The target is an ASCH domain-containing protein from Cyanophyceae.

Target sequence: MSSILLSIRPEYAKKIFNCTKTVELRRVRPRLLNEGDLVVMYVSSPEKAVLGSFKVDSIVEKPIGKLWDEVEKIAGISNEEFYDYYKGIKVGVGIFLKDIRRFTQPVELHRLRNKLPDLKPPQSFRYLTDRQFNTVNSLGER

Starting binder sequence: NKFFKKLSKSTKKKLKSIVAKIGSFAEARRKKAKKKGSDEGYAEVMALNKILEFLDKLDEMLAAQ

Backbone model:
């Protein structure tokens, strides 16, 4: 079992937390990420905080057109934005979400840096050790 | 990136295979290191995470072509 810290733009994170977006789209499948794994979400500027987590329900890798057909109603993205994101790519990755949880206390970047100085927010994602994950989760639940 | 876009299909296939082999090795090593539970095991997991993140980035560059 692995955990990741996933960077998400504020507009998409909002849709995840209100459950209108239940799939996250990426260009490649993270090697260590599997069904049942936990993901903590770093919401980028202006939020600059880890706001919550989700569990991976499933991961699909499909040709771009077939991926769109499957996720268009739940991806929280327009057709134009989707095809722009996948420009030049033949196979896309859908990470389906479940057990979406908003932290009781956002873990702002200064709190994250204080407890985990070696952990910088990624441009896309990064793997966490169990210690790192537990620390982030503890900060967010208290 | 421009360099990866200029590579032939044959060269890209070879690179993807090499990345996959290195990835499989790094994943197995990380699993063993995680089971140790020692400070040395923890440090090894952190180093292997960085390697695996780099390999994931290479996969993205090769896919974007």
């Amino acid at each position: 079992m692995s955990s990741i810290l996933l960077s998400i733009r504020p507009e998409y994170a909002k849709k995840i937390f209100n459950c209108t977006k239940t799939v996250e789209l990426r260009r490649v499948r993270p090697r260590l990420l599997n069904e049942g794994d936990l993901v903590v979400m770093y919401v980028s500027s202006p939020e600059k905080a880890v706001l919550g987590s989700f569990k991976v329900d499933s991961i699909v890798e499909k040709p771009i057109g077939k991926l769109w057909d499957e996720v268009e109603k739940i991806a929280g993205i327009s057709n134009e934005e989707f095809y722009d994101y996948y420009k030049g790519i033949k196979v896309g990755v859908g990470i389906f979400l479940k057990d979406i949880r908003r932290f009781t206390q956002p873990v702002e970047l200064h709190r994250l840096r204080n407890k985990l100085p070696d952990l910088k927010p990624p441009q896309s994602f990064r793997y966490l050790t169990d210690r790192q994950f537990n620390t982030v989760n503890s900060l967010g639940e208290r | 990136n421009k360099f990866f876009k200029k590579l032939s299909k044959s060269t890209k296939k070879k690179l993807k295979s090499i990345v996959a082999k290195i990835g499989s090795f790094a994943e197995a090593r990380r699993k063993k290191a995680k089971k140790k539970g020692s400070d040395e095991g923890y440090a090894e997991v952190m180093a292997l995470n960085k390697i695996l993140e780099f390999l994931d980035k290479l996969d993205e560059m090769l896919a974007a072509q």

Every structure and binding outcome here is a computed prediction, and nothing was measured.

The first variant changes the binder's G to Q at position 23, which is predicted to greatly destabilize the complex. G23, in helix 2, only grazes the target's R31, and with glutamine there the binder cannot be placed reliably. The spot may have little room for a long side chain. The starting design remains the running best.

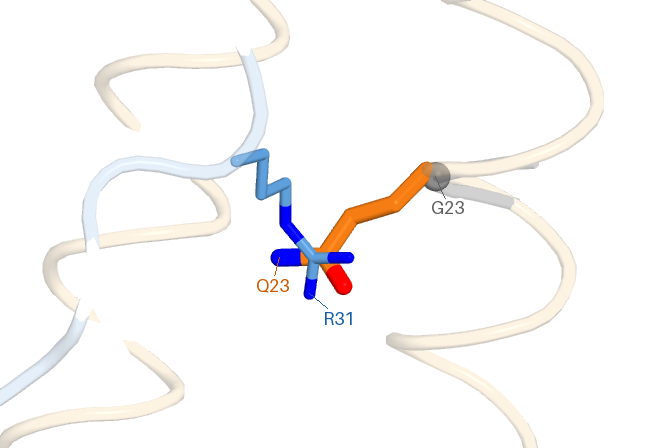
G to Q at position 23 near target R31, with the old side chain gray, the new one orange and target residues blue. Only one of the repeated predictions is pictured each time, with dashes for its possible hydrogen bonds; the text follows the consensus of the predictions, so the two can differ.

In the model, E to Y at position 53 appears to leave the binder worse at binding. E53, in helix 3, lies against target R126 and Y127 and hydrogen-bonds to the Y127 backbone. The tyrosine variant has no dependable pose, perhaps because a bulky ring fits poorly so close to that strand.

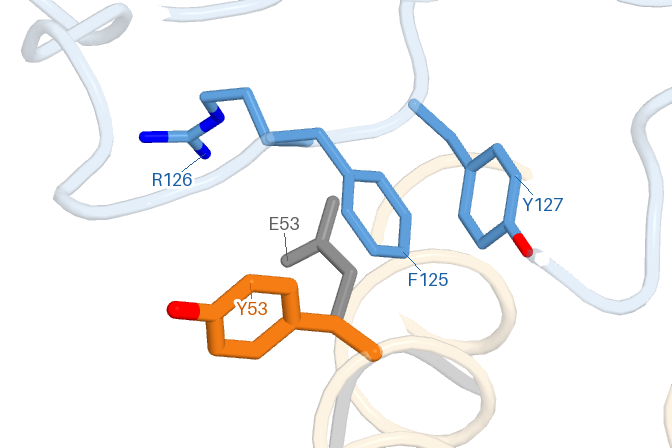
E to Y at position 53, with target F125, R126 and Y127.

The variant with E to M at position 27 is predicted to bind about as well as the running best. This helix 2 side chain trades target L32 for R31 as the pose shifts. Helix 3 gains packing on both, but the binder's K34 loses its links to target M1 and D130. The gains and losses may cancel, and the change is not kept.

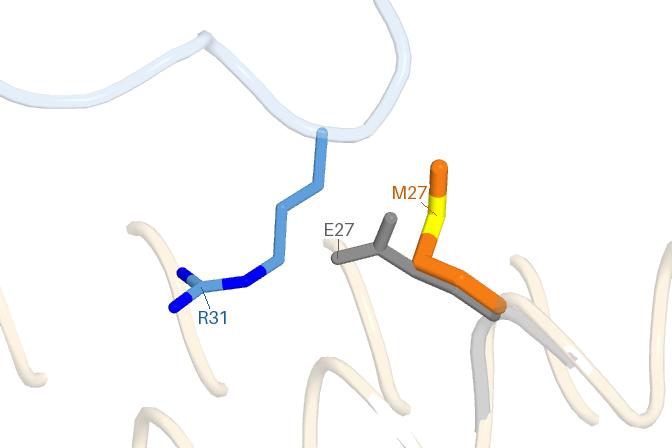
E to M at position 27, with target R31.

Changing M to K at position 46 stabilizes the predicted complex. M46, in helix 3, brushes target D118, T129 and Q132, while the lysine has no steady partner. The binder shifts, bringing its N49 and E53 onto target L32 and its L52 onto target R31, while its K34 and Y42 lose contacts. A similar shift brought no gain in the previous variant, so the contacts don't explain this one well. It becomes the running best.

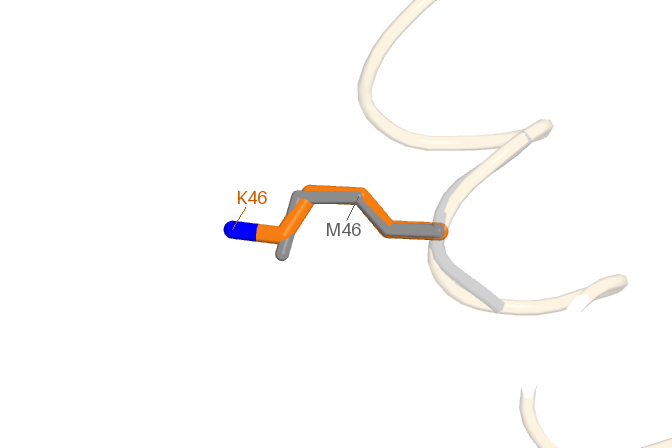
M to K at position 46, with no target residue near enough to draw.

With K to N at position 57, the modelled binder appears much worse at binding. Neither side chain holds the target steadily from this helix 3 site. The effect seems indirect: the pose moves, and the binder's E53, L55 and E60 come away from target L32, R31 and F125, respectively.

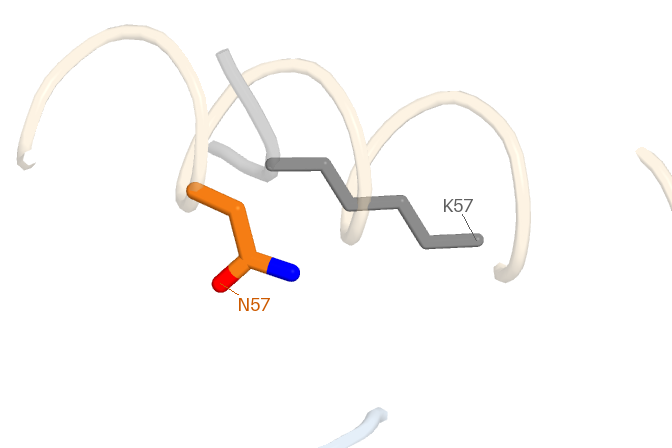
K to N at position 57, with no target residue near enough to draw.

A variant combining Y to E at position 42, E to T at position 53 and A to L at position 63 is predicted to be far weaker than the running best. All three sit in helix 3. Position 42 has no steady partner before or after, T53 keeps target Y127 but loses L32, and L63 settles against target R27 and V28. No single change can be blamed.

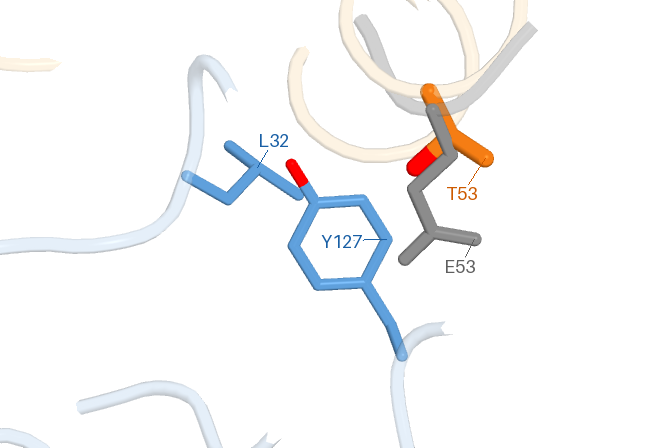
E to T at position 53, with target L32 and Y127.

Together, K to D at position 50, E to T at position 53 and K to N at position 57 stabilize the computed complex. In a shifted pose, the previously unengaged position 50 forms a salt bridge with target R126. T53 leaves target L32, rests on R126 and hydrogen-bonds to the Y127 backbone, while N57 gains a bond to the target's F125 backbone. These short polar side chains, on successive turns of helix 3, now line up along one target strand. T53 and N57 both appeared in losing variants, so their value seems to depend on their neighbours. All three join K46 in the running best.

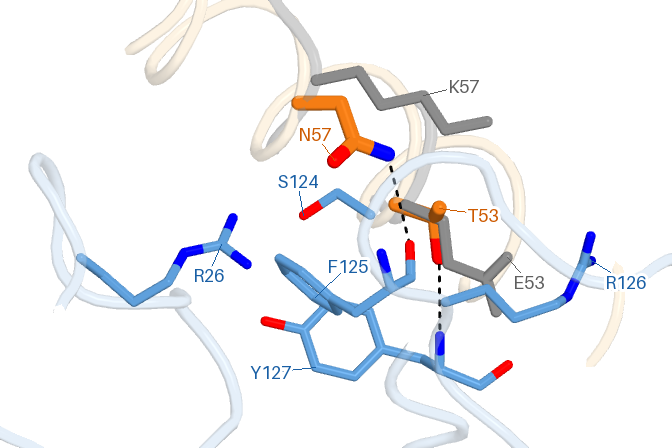
E to T at position 53 and K to N at position 57, with target F125, R126 and Y127.

In the model, D to Q at position 50 leaves the binder far worse at binding. The salt bridge to target R126 fades to a glancing touch, and the binder's E60 loses its hydrogen bond to the target's V28 backbone. This suggests that the negative charge at position 50 matters.

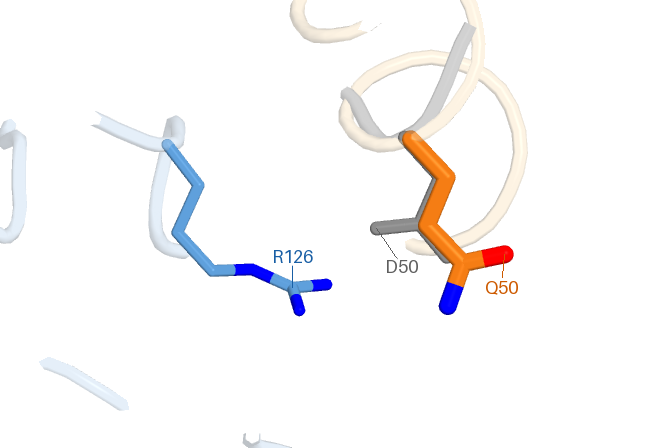
D to Q at position 50, with target R126.

The variant with G to R at position 23, N to Y at position 49 and E to Q at position 60 is a much weaker predicted binder, with no trustworthy pose. In the running best, G23 is near target R31, N49 rests on target Y127, and E60 pairs with target R27 amid several hydrogen bonds. Charge repulsion, crowding and a lost salt bridge are all plausible, but cannot be separated here.

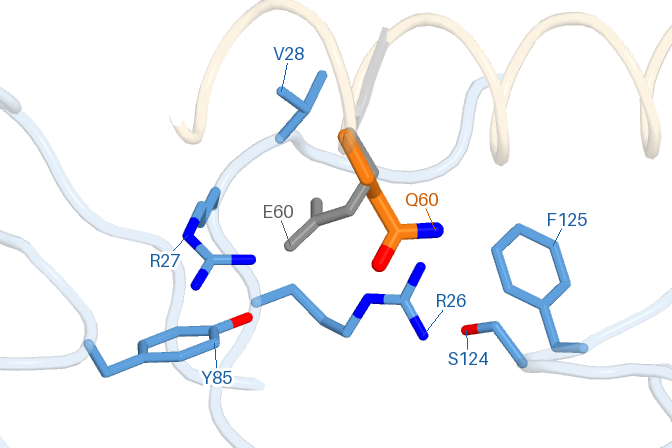
E to Q at position 60, with target R27, V28, Y85 and their neighbours.

Changing D to S at position 50 strongly destabilizes the modelled complex. Serine still hydrogen-bonds to target R126, and the binder's N49 gains a bond to the target's L128 backbone, but the binder's E60 again loses its bond to target V28. With both a long and a short neutral replacement faring badly, a hydrogen bond seems a poor substitute for the charge pair.

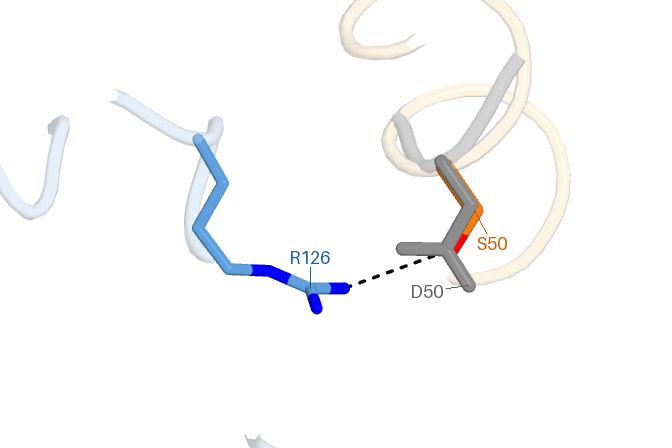
D to S at position 50, with target R126.

With V to I at position 19, E to M at position 27 and A to L at position 63, the modelled binder appears better at binding. I19, in helix 2, skims target R31 just as valine did. M27 keeps glutamate's packing on target R31 and L32, while L63 extends alanine's contact with target R27 to include V28. Greasier side chains probably suit these hydrophobic residues and arginine stems, though the credit belongs to the group. This is the new running best.

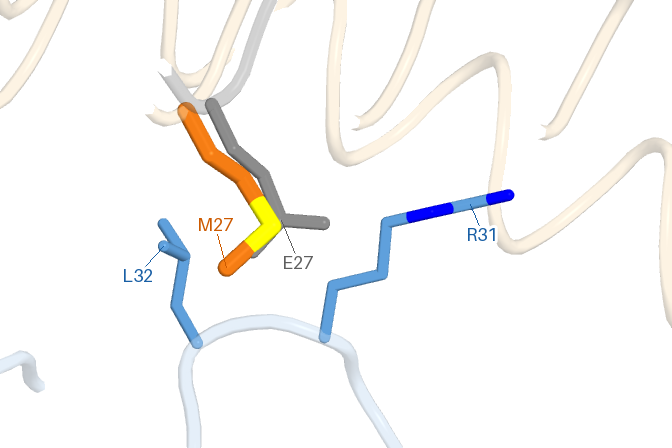
E to M at position 27, with target R31 and L32.

The variant with Y to D at position 42, K to P at position 46 and E to Q at position 60 is expected to bind far more weakly. Position 42 lets go of target T129 and R131, P46 lacks the salt bridge that lysine now makes with target D118, and Q60 swaps a salt bridge to target R27 for a hydrogen bond to S124. The binder's K34 and D39 lose their salt bridges too. Proline may also distort helix 3.

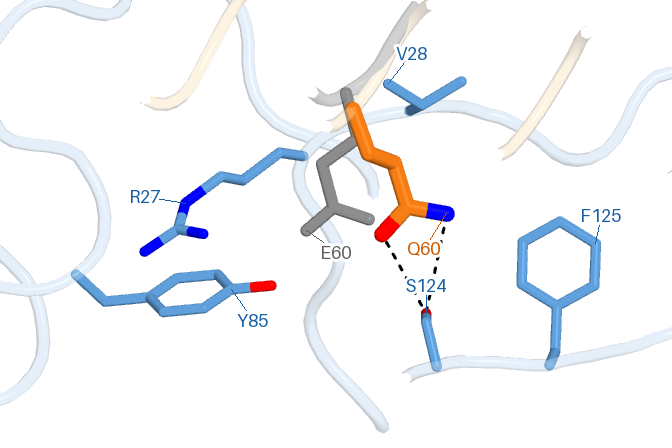
E to Q at position 60, with target R27, V28, S124 and their neighbours.

Changing L to F at position 63 destabilizes the predicted complex. Leucine touches both target R27 and V28, whereas phenylalanine keeps only V28, and the binder's E60 loses its own packing there. A branched side chain appears to fit this patch better than a flat ring.

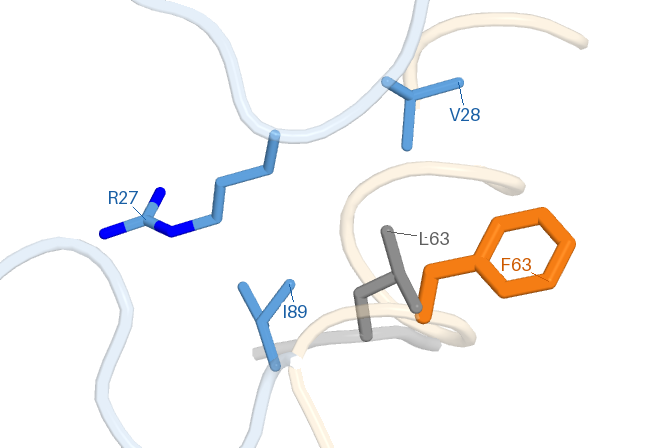
L to F at position 63, with target R27, V28 and I89.

In the model, K to R at position 46, N to D at position 49 and L to F at position 63 leave the binder much worse at binding. R46 keeps the salt bridge with target D118, and D49 stays on target Y127. F63, however, leaves target R27 and V28 and only brushes I89, and the binder's Y42 loses its hydrogen bond to target T129. F63 was unfavorable alone, but the other changes may add to the cost.

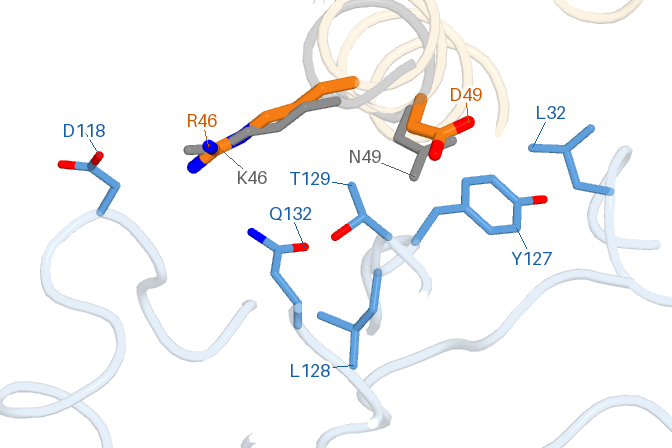
N to D at position 49 and K to R at position 46, with target D118, Y127, T129 and their neighbours.

The variant with N to F at position 49 is a far weaker predicted binder than the running best. Asparagine packs only against target Y127, while the ring also reaches L32, L128 and T129. Meanwhile helix 2 rearranges its contacts, gaining some but losing those of M27 with target R31, R30 with target L32 and K34 with target M1. The ring may wedge into the interface at its neighbours' expense, so a wider local contact need not help.

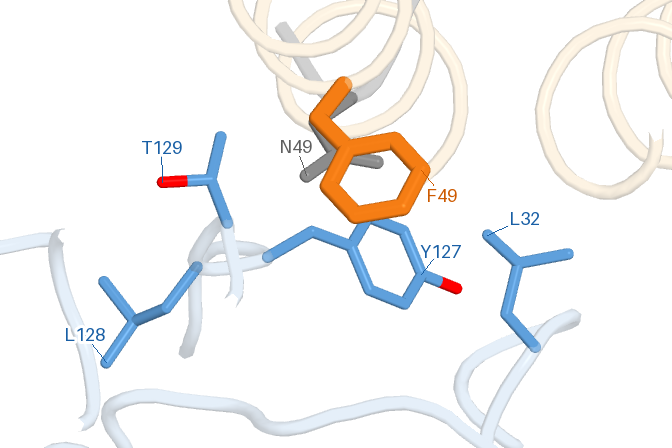
N to F at position 49, with target L32, Y127, L128 and T129.

Changing K to A at position 5 leaves the complex's predicted stability about the same. This helix 1 position has no steady contact with the target in either form, which fits the result. The running best keeps K5.

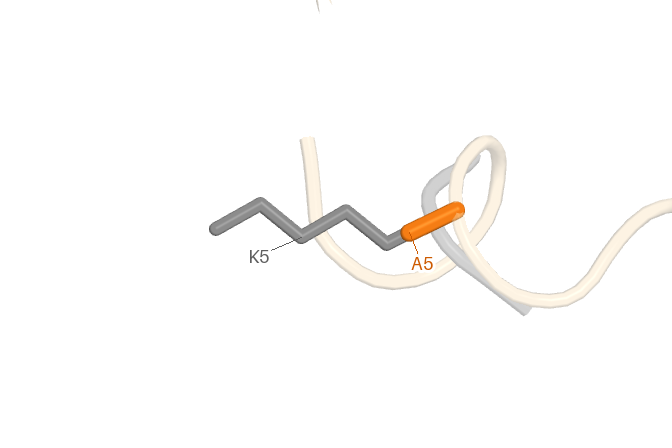
K to A at position 5, with no target residue near enough to draw.

With N to L at position 49, L to W at position 52 and D to E at position 56, the modelled binder appears far worse at binding and has no reliable placement. In the running best, N49 and L52 both meet target Y127, and L52 also meets target L32. The binder's D56 forms a salt bridge with target R31 and hydrogen-bonds to that residue's backbone and to Y127. This closely fitted centre may not accept bulkier or longer side chains, though no change is tested alone.

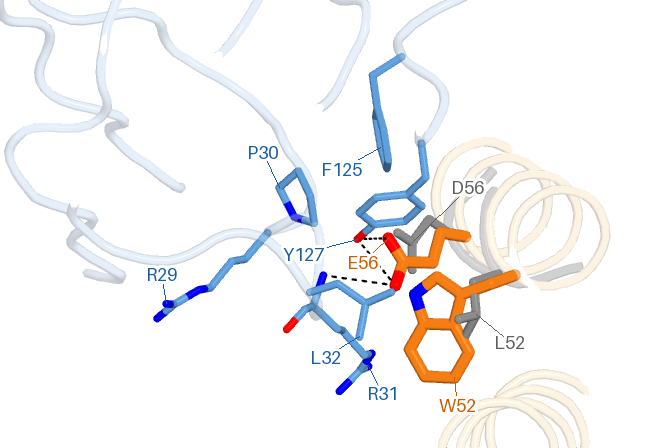
D to E at position 56 and L to W at position 52, with target R31, L32, F125 and Y127.

The variant with V to L at position 45, N to R at position 49 and L to Y at position 63 is predicted to be much weaker. Beforehand, V45 lightly touches target T129, N49 lies on target Y127 and L63 covers target R27 and V28. Afterwards the pose is too uncertain to read. All three changes enlarge helix 3 side chains, so crowding is a reasonable guess.

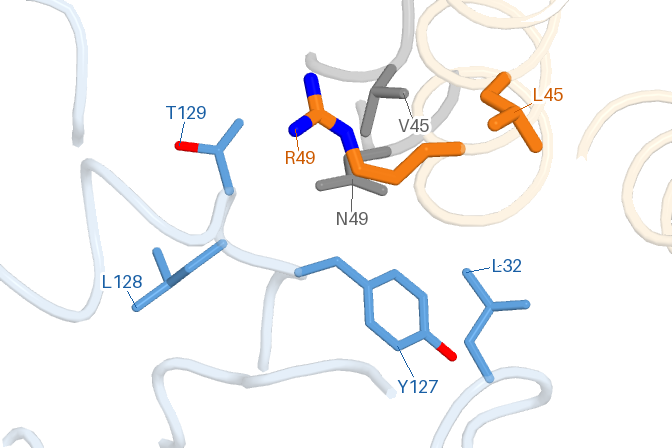
N to R at position 49 and V to L at position 45, with target L32, Y127, L128 and T129.

Together, G to A at position 23, R to A at position 29 and K to E at position 46 destabilize the computed complex. A23 makes fuller contact with target R31, and position 29, in helix 2, has no steady partner either way. E46 stays on target T129 and gains a hydrogen bond to Q132, but the salt bridge with target D118 is gone. Placing like charges together is a likely cost, though it is not isolated.

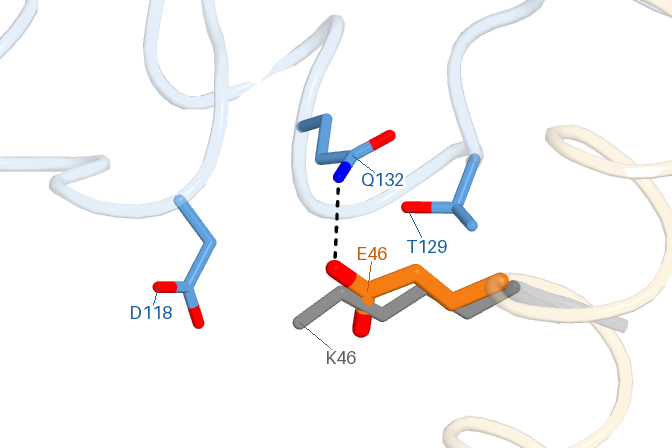
K to E at position 46, with target D118, T129 and Q132.

The best design overall carries I19, M27, K46, D50, T53, N57 and L63. It is predicted to bind far better than the starting design, and its interface is modelled with confidence.

Final binder sequence: NKFFKKLSKSTKKKLKSIIAKIGSFAMARRKKAKKKGSDEGYAEVKALNDILTFLDNLDEMLLAQ

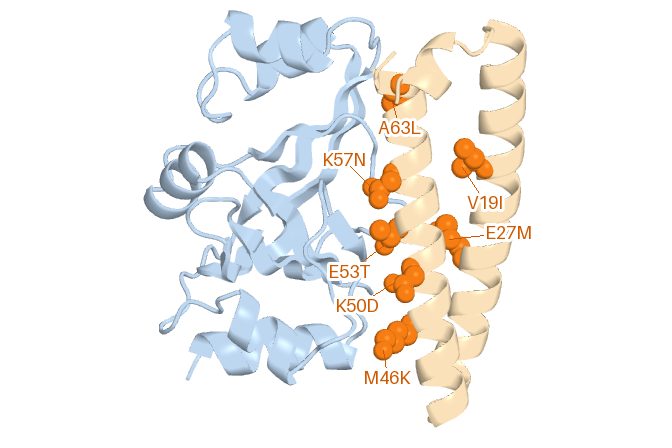
The whole final complex, with the target pale blue, the binder pale orange and side chains that differ from the start as orange spheres.

For this target, the predictions favor a helix laid along the target's F125 to Y127 strand, with charges matched to the surrounding surface. The binder's acidic D39, D50 and E60 meet target R131, R126 and R27, respectively, and its D56 and D59 share target R31. The binder's K34 and K46 answer target D130 and D118. The evidence for charge is clearest at position 50, where both neutral replacements cost a great deal.

Around those pairs, the models favor compact residues facing target Y127: polar N49 and T53, and hydrophobic L52. The binder's M27 and R30 cover target L32, its Y42 lies on target T129 and R131, and its L63 fits against target R27 and V28. Several of these preferences rest on grouped changes or on contacts alone, so they are less certain.

The predictions argue against a long side chain at binder position 23, aromatic rings at 49, 53 or 63, and removing the charge at 50. More tentatively, they also disfavor losing the positive charge at 46 or the negative one at 60, and enlarging 52 and 56.